The target was FHU32_001490, a UPF0102 family protein from Corynebacterium bovis. The sequence used may represent one domain of it.

Target sequence: MDTCEIGRFGEDIAAAYLEARGYEVVDRNVRACGGEVDLVATVGAGGAAGGPTGDGPRDVVFVEVKYRSSDAMGVGAEAVTATKLRTVSRVGGAWLAAHPEIRPRAVRIDVIDITGGEVTHYRDVTR

The site was a mostly helical surface near the target's N terminus, where nonpolar and charged side chains lay side by side, with neighboring strands and loops completing it. The binder was a 63-residue minibinder.

Starting design: QFIPKYVLPLPGGVLYFVVDLRRYPKISDVVKGLESEVYEVLEIREFKVSKDEAIFLVRVRRR

This is the structural model for those sequences.
Amino acid sequence: MDTCEIGRFGEDIAAAYLEARGYEVVDRNVRACGGEVDLVATVGAGGAAGGPTGDGPRDVVFVEVKYRSSDAMGVGAEAVTATKLRTVSRVGGAWLAAHPEIRPRAVRIDVIDITGGEVTHYRDVTR
Amino acid sequence: QFIPKYVLPLPGGVLYFVVDLRRYPKISDVVKGLESEVYEVLEIREFKVSKDEAIFLVRVRRR
Repeated sequence: MDTCEIGRFGEDIAAAYLEARGYEVVDRNVRACGGEVDLVATVGAGGAAGGPTGDGPRDVVFVEVKYRSSDAMGVGAEAVTATKLRTVSRVGGAWLAAHPEIRPRAVRIDVIDITGGEVTHYRDVTR
Repeated sequence: QFIPKYVLPLPGGVLYFVVDLRRYPKISDVVKGLESEVYEVLEIREFKVSKDEAIFLVRVRRR
């Protein structure tokens, strides 16, 4: 903690946020194909009563975590670039290939932004 | 009731509490059982999710 690499805790905060909402974080810091995906999560498709504990079909969500310790005025909001989304897609594909037992109903990319002590979840950023 | 939390390995672990602020408006109510002869609370940080929900990062040290 003395280096104040708040990025390490950003992923933990994002994981806690997701699990409170019925997601299950199943992998972290996935490296493949020269890139990285911060979190891999699953969530029950359709949000049925069998939610986080059910055996029904699940969506797979690849999560990019953006963590900024402050929102200083000189540092504007930073959107996830198309290049970053291509990287997450490439690494996510490799992850799915390595986990053939996982048969997702859908796959998406989300961003969780933690800036100035506020958590914002952007769902399905590839539309 | 406390929402699911993460407990990191001891000693010196970090705990995360997802808290409904309508039920627990003060973090002291959430953490009062953590301070003990075994654990010392070193730091509490708040990450706001909405007007009614926050995540508290609580850093502890085993005595």

All structures and binding effects described here were inferred by computation, not observed in experiments. Each trial made one substitution in the incumbent, the best design up to that point, and was judged against it.

## Trial 1: Y16→R

Y16→R — predicted call: worse. The substitution replaced an aromatic ring in the binder's second strand with a long, positively charged side chain. Neither the starting design nor the variant could be placed reliably on the target, so no contact could account for the decline. The starting design remained the incumbent.

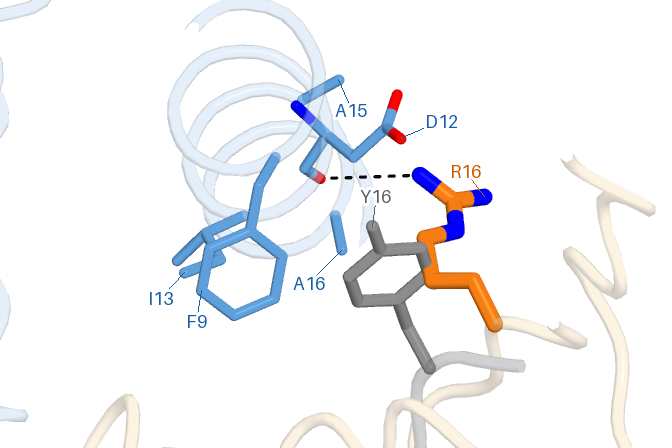
Binder Y16→R, with the old side chain in gray, the new one in orange, and target residues F9, D12, I13, A15 and A16 in blue. Dashes in these pictures mark polar contacts in a single prediction; the description keeps to bonds found in a majority of the models.

## Trial 2: F47→N

Predicted affinity for the target after F47→N: reduced. A large hydrophobic ring in the binder's third strand gave way to a small polar amide. Losing nonpolar surface may have been the cost, although the binding arrangement was uncertain both before and after. The binder kept F47.

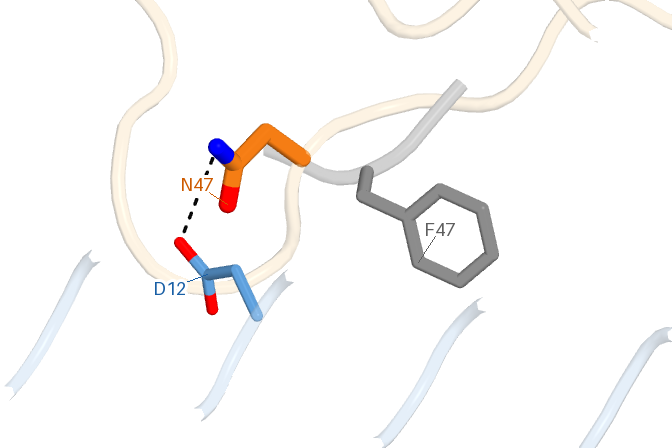
Binder F47→N and target D12, with the old binder overlaid on the new pose.

## Trial 3: F47→D

Computed binding verdict, F47→D in the binder: worsened. Aspartate is about the size of asparagine and adds a negative charge, which is expensive to bury. Again there was no dependable model of the complex, but the two results together suggested that this position needed bulk, hydrophobicity or both. The substitution was dropped.

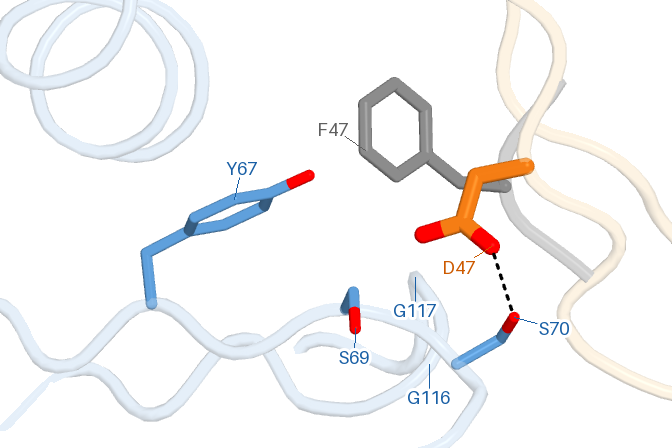
Binder F47→D with target Y67, S69, S70, G116 and G117, the old binder overlaid on the new pose.

## Trial 4: K48→D

The predicted effect of K48→D on binding was unfavorable. The substitution reversed a charge in the binder's third strand and introduced a residue that generally suits strands poorly. Either could have mattered, and with the placement of both designs unresolved, the two could not be separated. The incumbent stood.

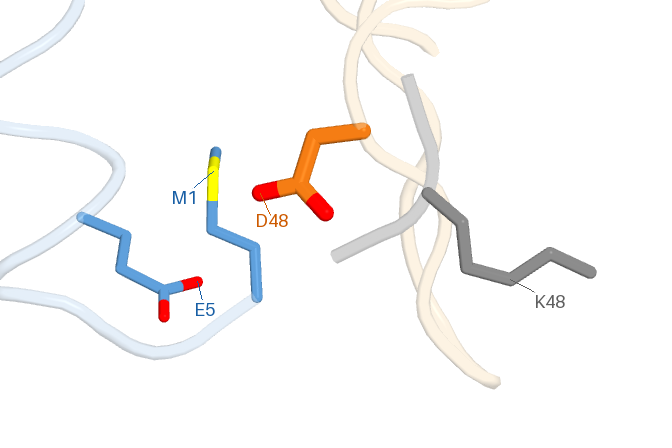
Binder K48→D with target M1 and E5, the old binder superimposed on the new pose.

## Trial 5: E46→S

Introducing E46→S gave a predicted decline in binding. Serine removed a negative charge from the binder's third strand and left a much shorter side chain. No trustworthy contacts were available for either residue, so the cause stayed open, and the glutamate was retained.

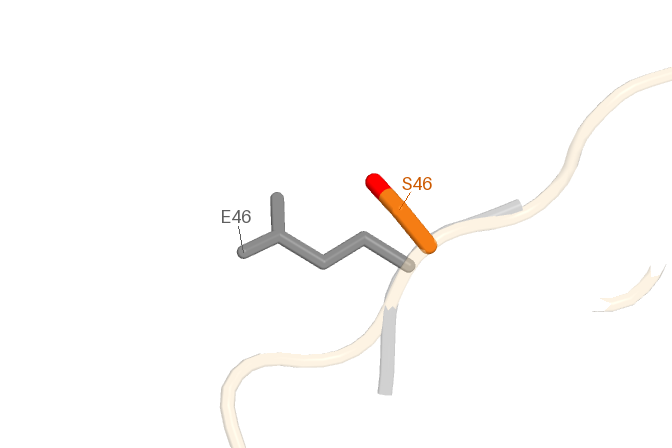
Binder E46→S, with the old binder overlaid on the new pose and no target residue near enough to draw.

## Trial 6: E53→H

E53→H — computed call: worse. In the binder's fourth strand, a carboxylate was exchanged for a mostly neutral ring. The negative charge may have been useful there, but neither design settled clearly enough on the target to show a partner for it. The binder kept E53.

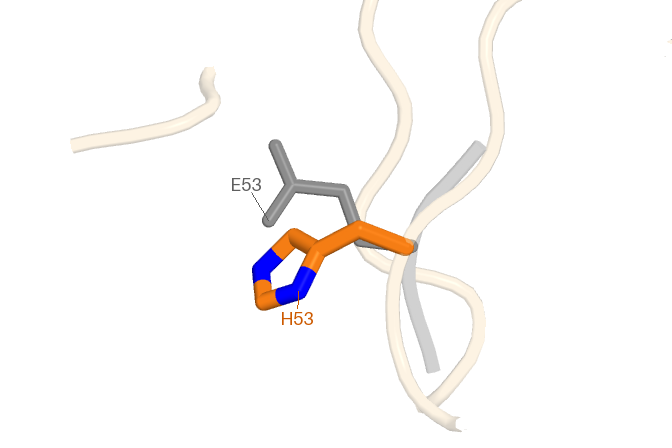
Binder E53→H, with the old binder superimposed on the new pose and no target residue in drawing range.

## Trial 7: V14→F

Modelled affinity for the target after V14→F: essentially unchanged. This position in the binder's second strand stayed hydrophobic while growing considerably, which hinted at some tolerance for size. What either side chain touched was uncertain. With no clear gain, the valine stayed.

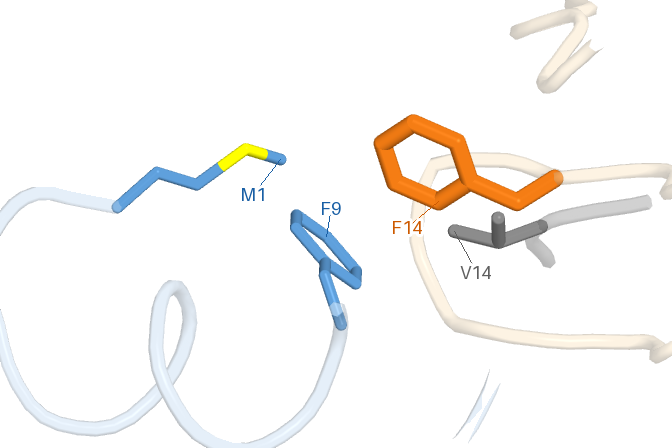
Binder V14→F with target M1 and F9.

## Trial 8: E46→I

Predicted binding verdict, E46→I in the binder: worsened. Isoleucine is hydrophobic and well suited to strands, yet it lost ground here as the small, polar serine had. Both removed the negative charge, making that a plausible shared cause, though there was no reliable interface to check the idea against. The starting design was still the incumbent.

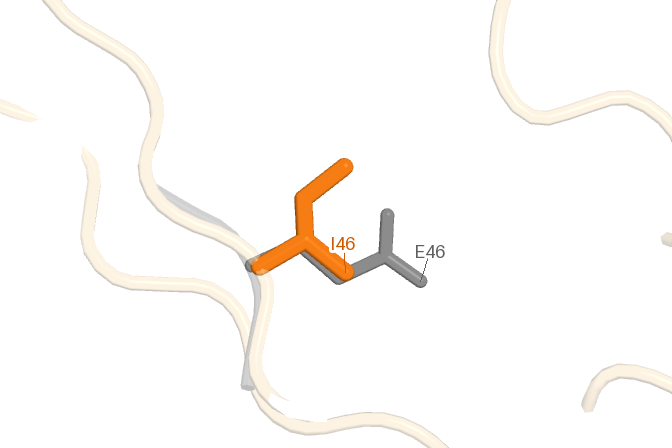
Binder E46→I, with no target residue close enough to show.

## Trial 9: L8→V

The computed effect of L8→V on binding was roughly null. The side chain, in the binder's first strand, became shorter but remained aliphatic. The mild result was in keeping with a conservative exchange, although the complex remained poorly defined. The substitution was not carried forward.

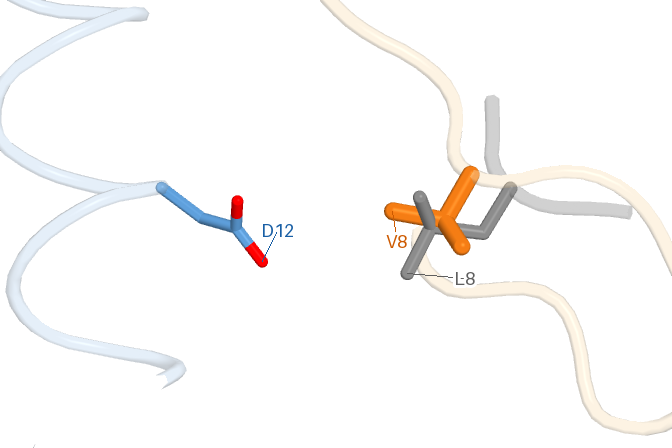
Binder L8→V with target D12.

## Trial 10: R63→Q

Introducing R63→Q brought a predicted improvement in binding. The binder's last residue, in a loop, lost its positive side-chain charge while staying polar. The arginine had no reliable placement relative to the target, and the glutamine made no consistent contact with it, so direct interactions did not explain the gain. An indirect effect of charge was one possibility. The variant became the incumbent.

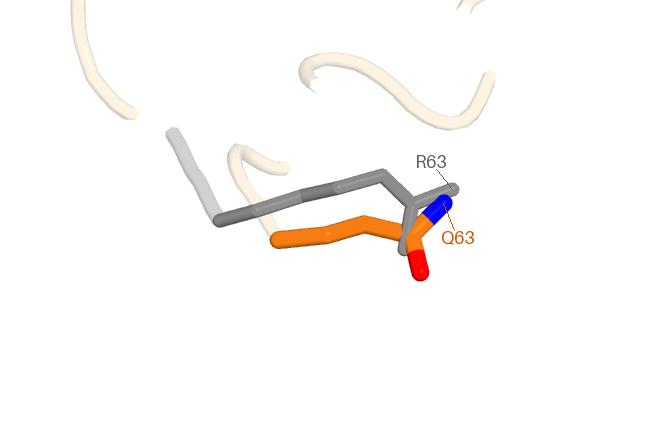
Binder R63→Q, with no target residue near enough to draw.

## Trial 11: Y16→V

Y16→V — predicted call: far better. In the incumbent, this second-strand tyrosine had hydrogen-bonded to target D12 and lain against target D12 and I13. Valine kept only the I13 contact, but the interface changed around it. Binder L10 came to rest on target F9 and D12, and binder E43 gained a hydrogen bond to the backbone of target M1, while binder Y6 lost its hydrogen bond to target E19.

A likely reading was that the bulky tyrosine had held the binder's sheet away from the target helix, and that a compact side chain let other residues reach it. The poor result with the long arginine was consistent with this. The overall fit appeared to be worth more than the tyrosine's own hydrogen bond. The new incumbent carried Y16→V + R63→Q.

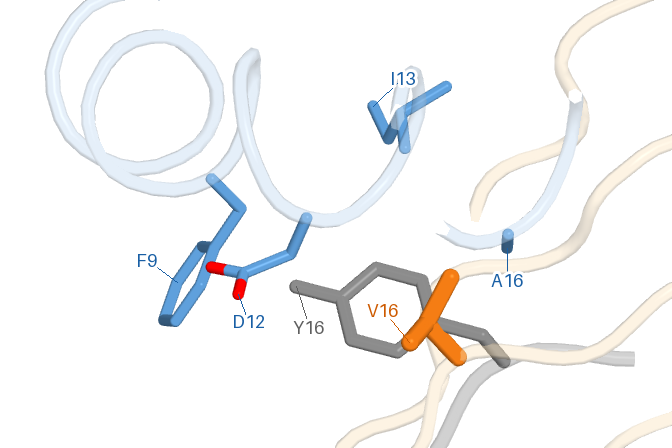
Binder Y16→V with target F9, D12, I13 and A16.

## Trial 12: L57→E

Predicted affinity for the target after L57→E: sharply reduced. The leucine, in the binder's fourth strand, had nestled against target M1 and F9, both hydrophobic. With glutamate there, the binder no longer had a well-defined position on the target. A carboxylate in that patch would have had to shed water with little in return, which probably explained the size of the loss. The incumbent kept L57.

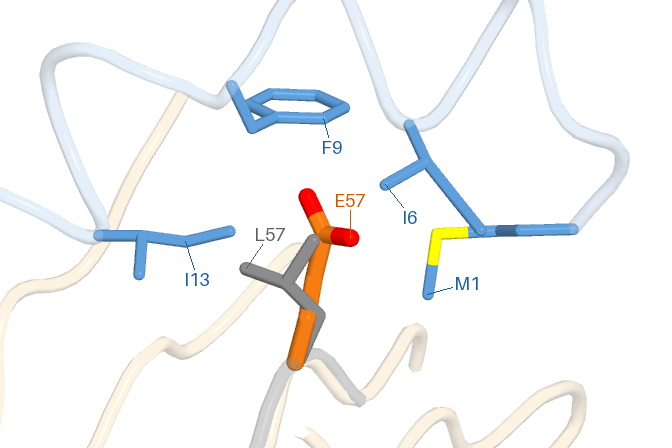
Binder L57→E with target M1, I6, F9 and I13, the variant overlaid on the earlier design's pose.

## Trial 13: V16→F

Modelled binding verdict, V16→F in the binder: greatly worsened. Valine had been in contact with target I13, whereas the phenylalanine variant could not be placed with any certainty. Phenylalanine restored nearly all the bulk of tyrosine without the hydroxyl, so hydrophobicity alone was evidently not enough. Taken together, the results for tyrosine, arginine and phenylalanine pointed to limited room against the helix. The binder kept V16.

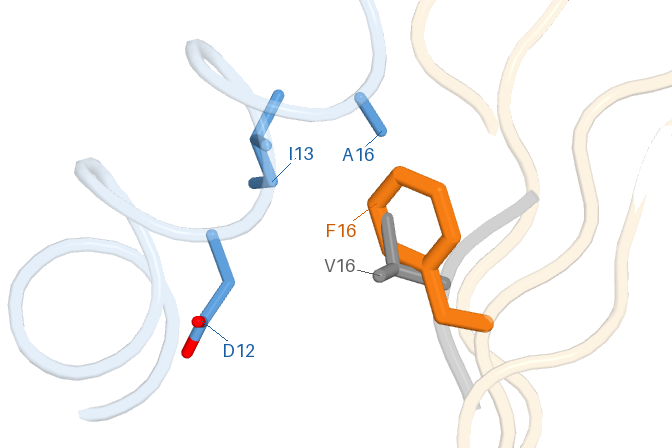
Binder V16→F with target D12, I13 and A16.

## Trial 14: V18→I

For V18→I, the expected effect on binding was unfavorable. The valine, in the binder's second strand, had touched target A16 and A20. Isoleucine kept only A20, and binder V16 also lost its contact with target I13. Two alanines a helical turn apart offer a flat surface that allows close approach, and even one extra carbon may have upset the fit there. The substitution was set aside.

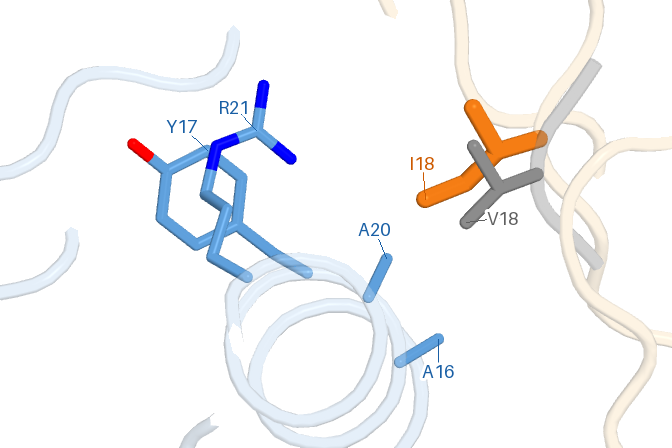
Binder V18→I with target A16, Y17, A20 and R21.

## Trial 15: V38→G

Introducing V38→G produced a large predicted improvement in binding. This residue sat in a binder loop and made no lasting contact with the target as either valine or glycine. Elsewhere, binder L8 gained a contact with target D12, and binder V16 lost the one with target I13.

That small exchange did not explain so large a gain. Glycine can adopt backbone angles that valine cannot, so it may have relaxed the loop and changed how the sheet met the target, but this remained conjecture. The variant became the incumbent, carrying Y16→V + V38→G + R63→Q.

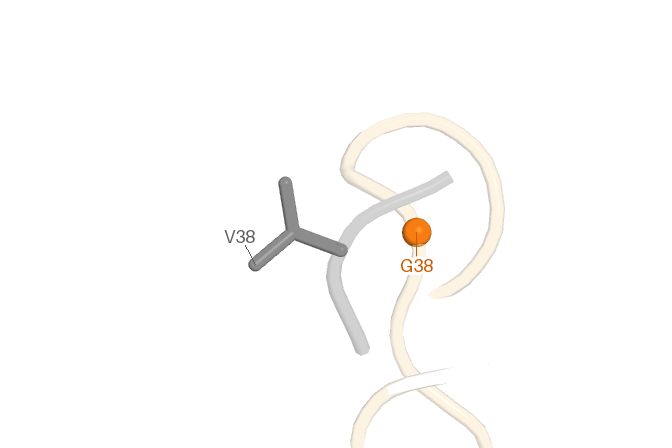
Binder V38→G, with the old binder overlaid on the new pose and no target residue close enough to show.

## Trial 16: Y6→H

Y6→H — modelled call: worse. From the binder's first strand, the tyrosine had spanned target A16, E19 and A20. Histidine still reached E19 and A20 but not A16, and binder V16 shifted from target A16 to target D12. The smaller, more polar ring seemed to cover this alanine-rich stretch of helix less well. The tyrosine was retained.

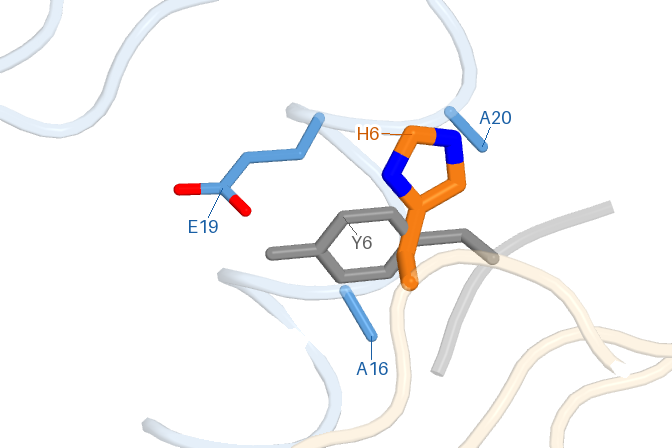
Binder Y6→H with target A16, E19 and A20.

## Trial 17: E43→Y

Computed affinity for the target after E43→Y: about the same. The glutamate, in the binder's third strand, had rested on target M1 and hydrogen-bonded to its backbone, while sitting near the like charge of target E5. Tyrosine gave up the hydrogen bond, removed the likely repulsion, and touched target M1 and I6.

Meanwhile, binder R45 and F47 both lost contact with target I6, and binder V16 moved from target A16 to target I13. The gains and losses apparently cancelled, with the ring taking over a residue that its neighbors had already covered. The incumbent kept E43.

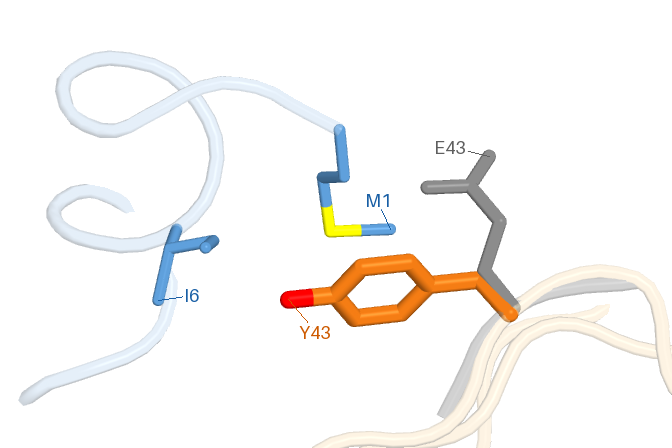
Binder E43→Y with target M1 and I6.

## Trial 18: L8→P

The predicted effect of L8→P on binding was unfavorable. The leucine had leaned on target D12, whereas proline made no persistent contact. Binder Y6 also lost target E19 and A20, and binder V16 traded target A16 for D12 and I13.

Proline lacks a backbone amide hydrogen and tends to distort strands. Since valine had been tolerated here, albeit in the starting design, a disturbance of the binder's first strand was a likelier cause than the shorter side chain alone. The substitution was dropped.

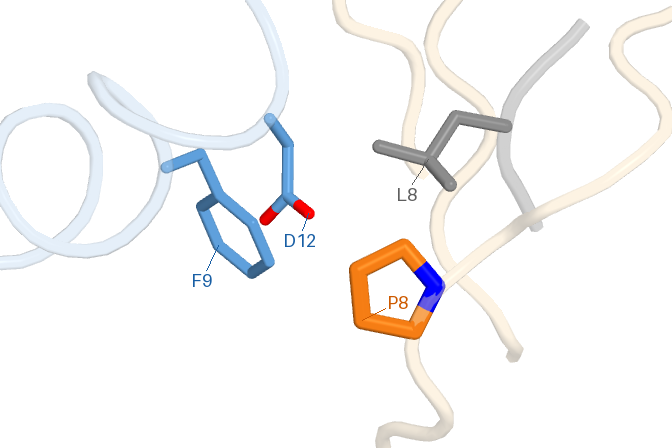
Binder L8→P with target F9 and D12, the old binder superimposed on the new pose.

## The final design

The best design overall was the incumbent from trial 15, Y16→V + V38→G + R63→Q. It was predicted to bind far better than the starting design and, unlike it, had a confidently modelled interface.

Final sequence: QFIPKYVLPLPGGVLVFVVDLRRYPKISDVVKGLESEGYEVLEIREFKVSKDEAIFLVRVRRQ

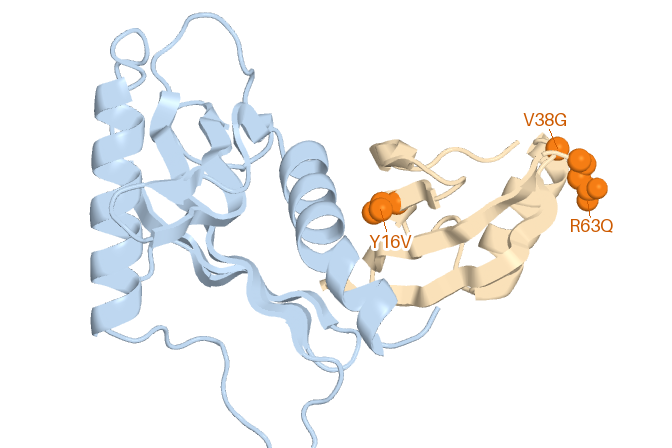
The whole final complex, with the target in pale blue, the binder in pale orange, and side chains that differ from the start as orange spheres.

## What this target wanted from a binder

The predictions favored a sheet with a hydrophobic center laid against the target's helical face. Binder L57 met target M1, I6 and F9, and binder F47 bridged target I6, I13, I114 and G117. Binder L10 and V14 also covered target F9, binder I55 met target I13 and Y17, and binder V49 met target Y17 and V119. Opposite the target's alanines, compact side chains were preferred in the second strand: binder V16 on target A16, and binder V18 on target A16 and A20. From the first strand, the broad ring of binder Y6 covered target A16, E19 and A20, while binder L8 and L10 rested on target D12.

Polar interactions completed the modelled interface. Binder E53 formed a salt bridge with target R21, and binder R59 another with target E5. The backbone of binder K48 hydrogen-bonded to the backbones of target G117 and V119. Binder positions 10, 45, 49, 55 and 59 were never varied, so their roles rested on the model alone, while position 43 accepted glutamate or tyrosine about equally. Binder G38 and Q63 were favored without any consistent target contact.

In the binder, the predictions argued against large side chains at 16, even slight enlargement at 18, small polar residues at 47, a negative charge at 57, histidine at 6, proline at 8 and aspartate at 48. They also favored keeping the glutamates at 53, which had a charged partner on the target, and at 46, whose value the contacts left unexplained.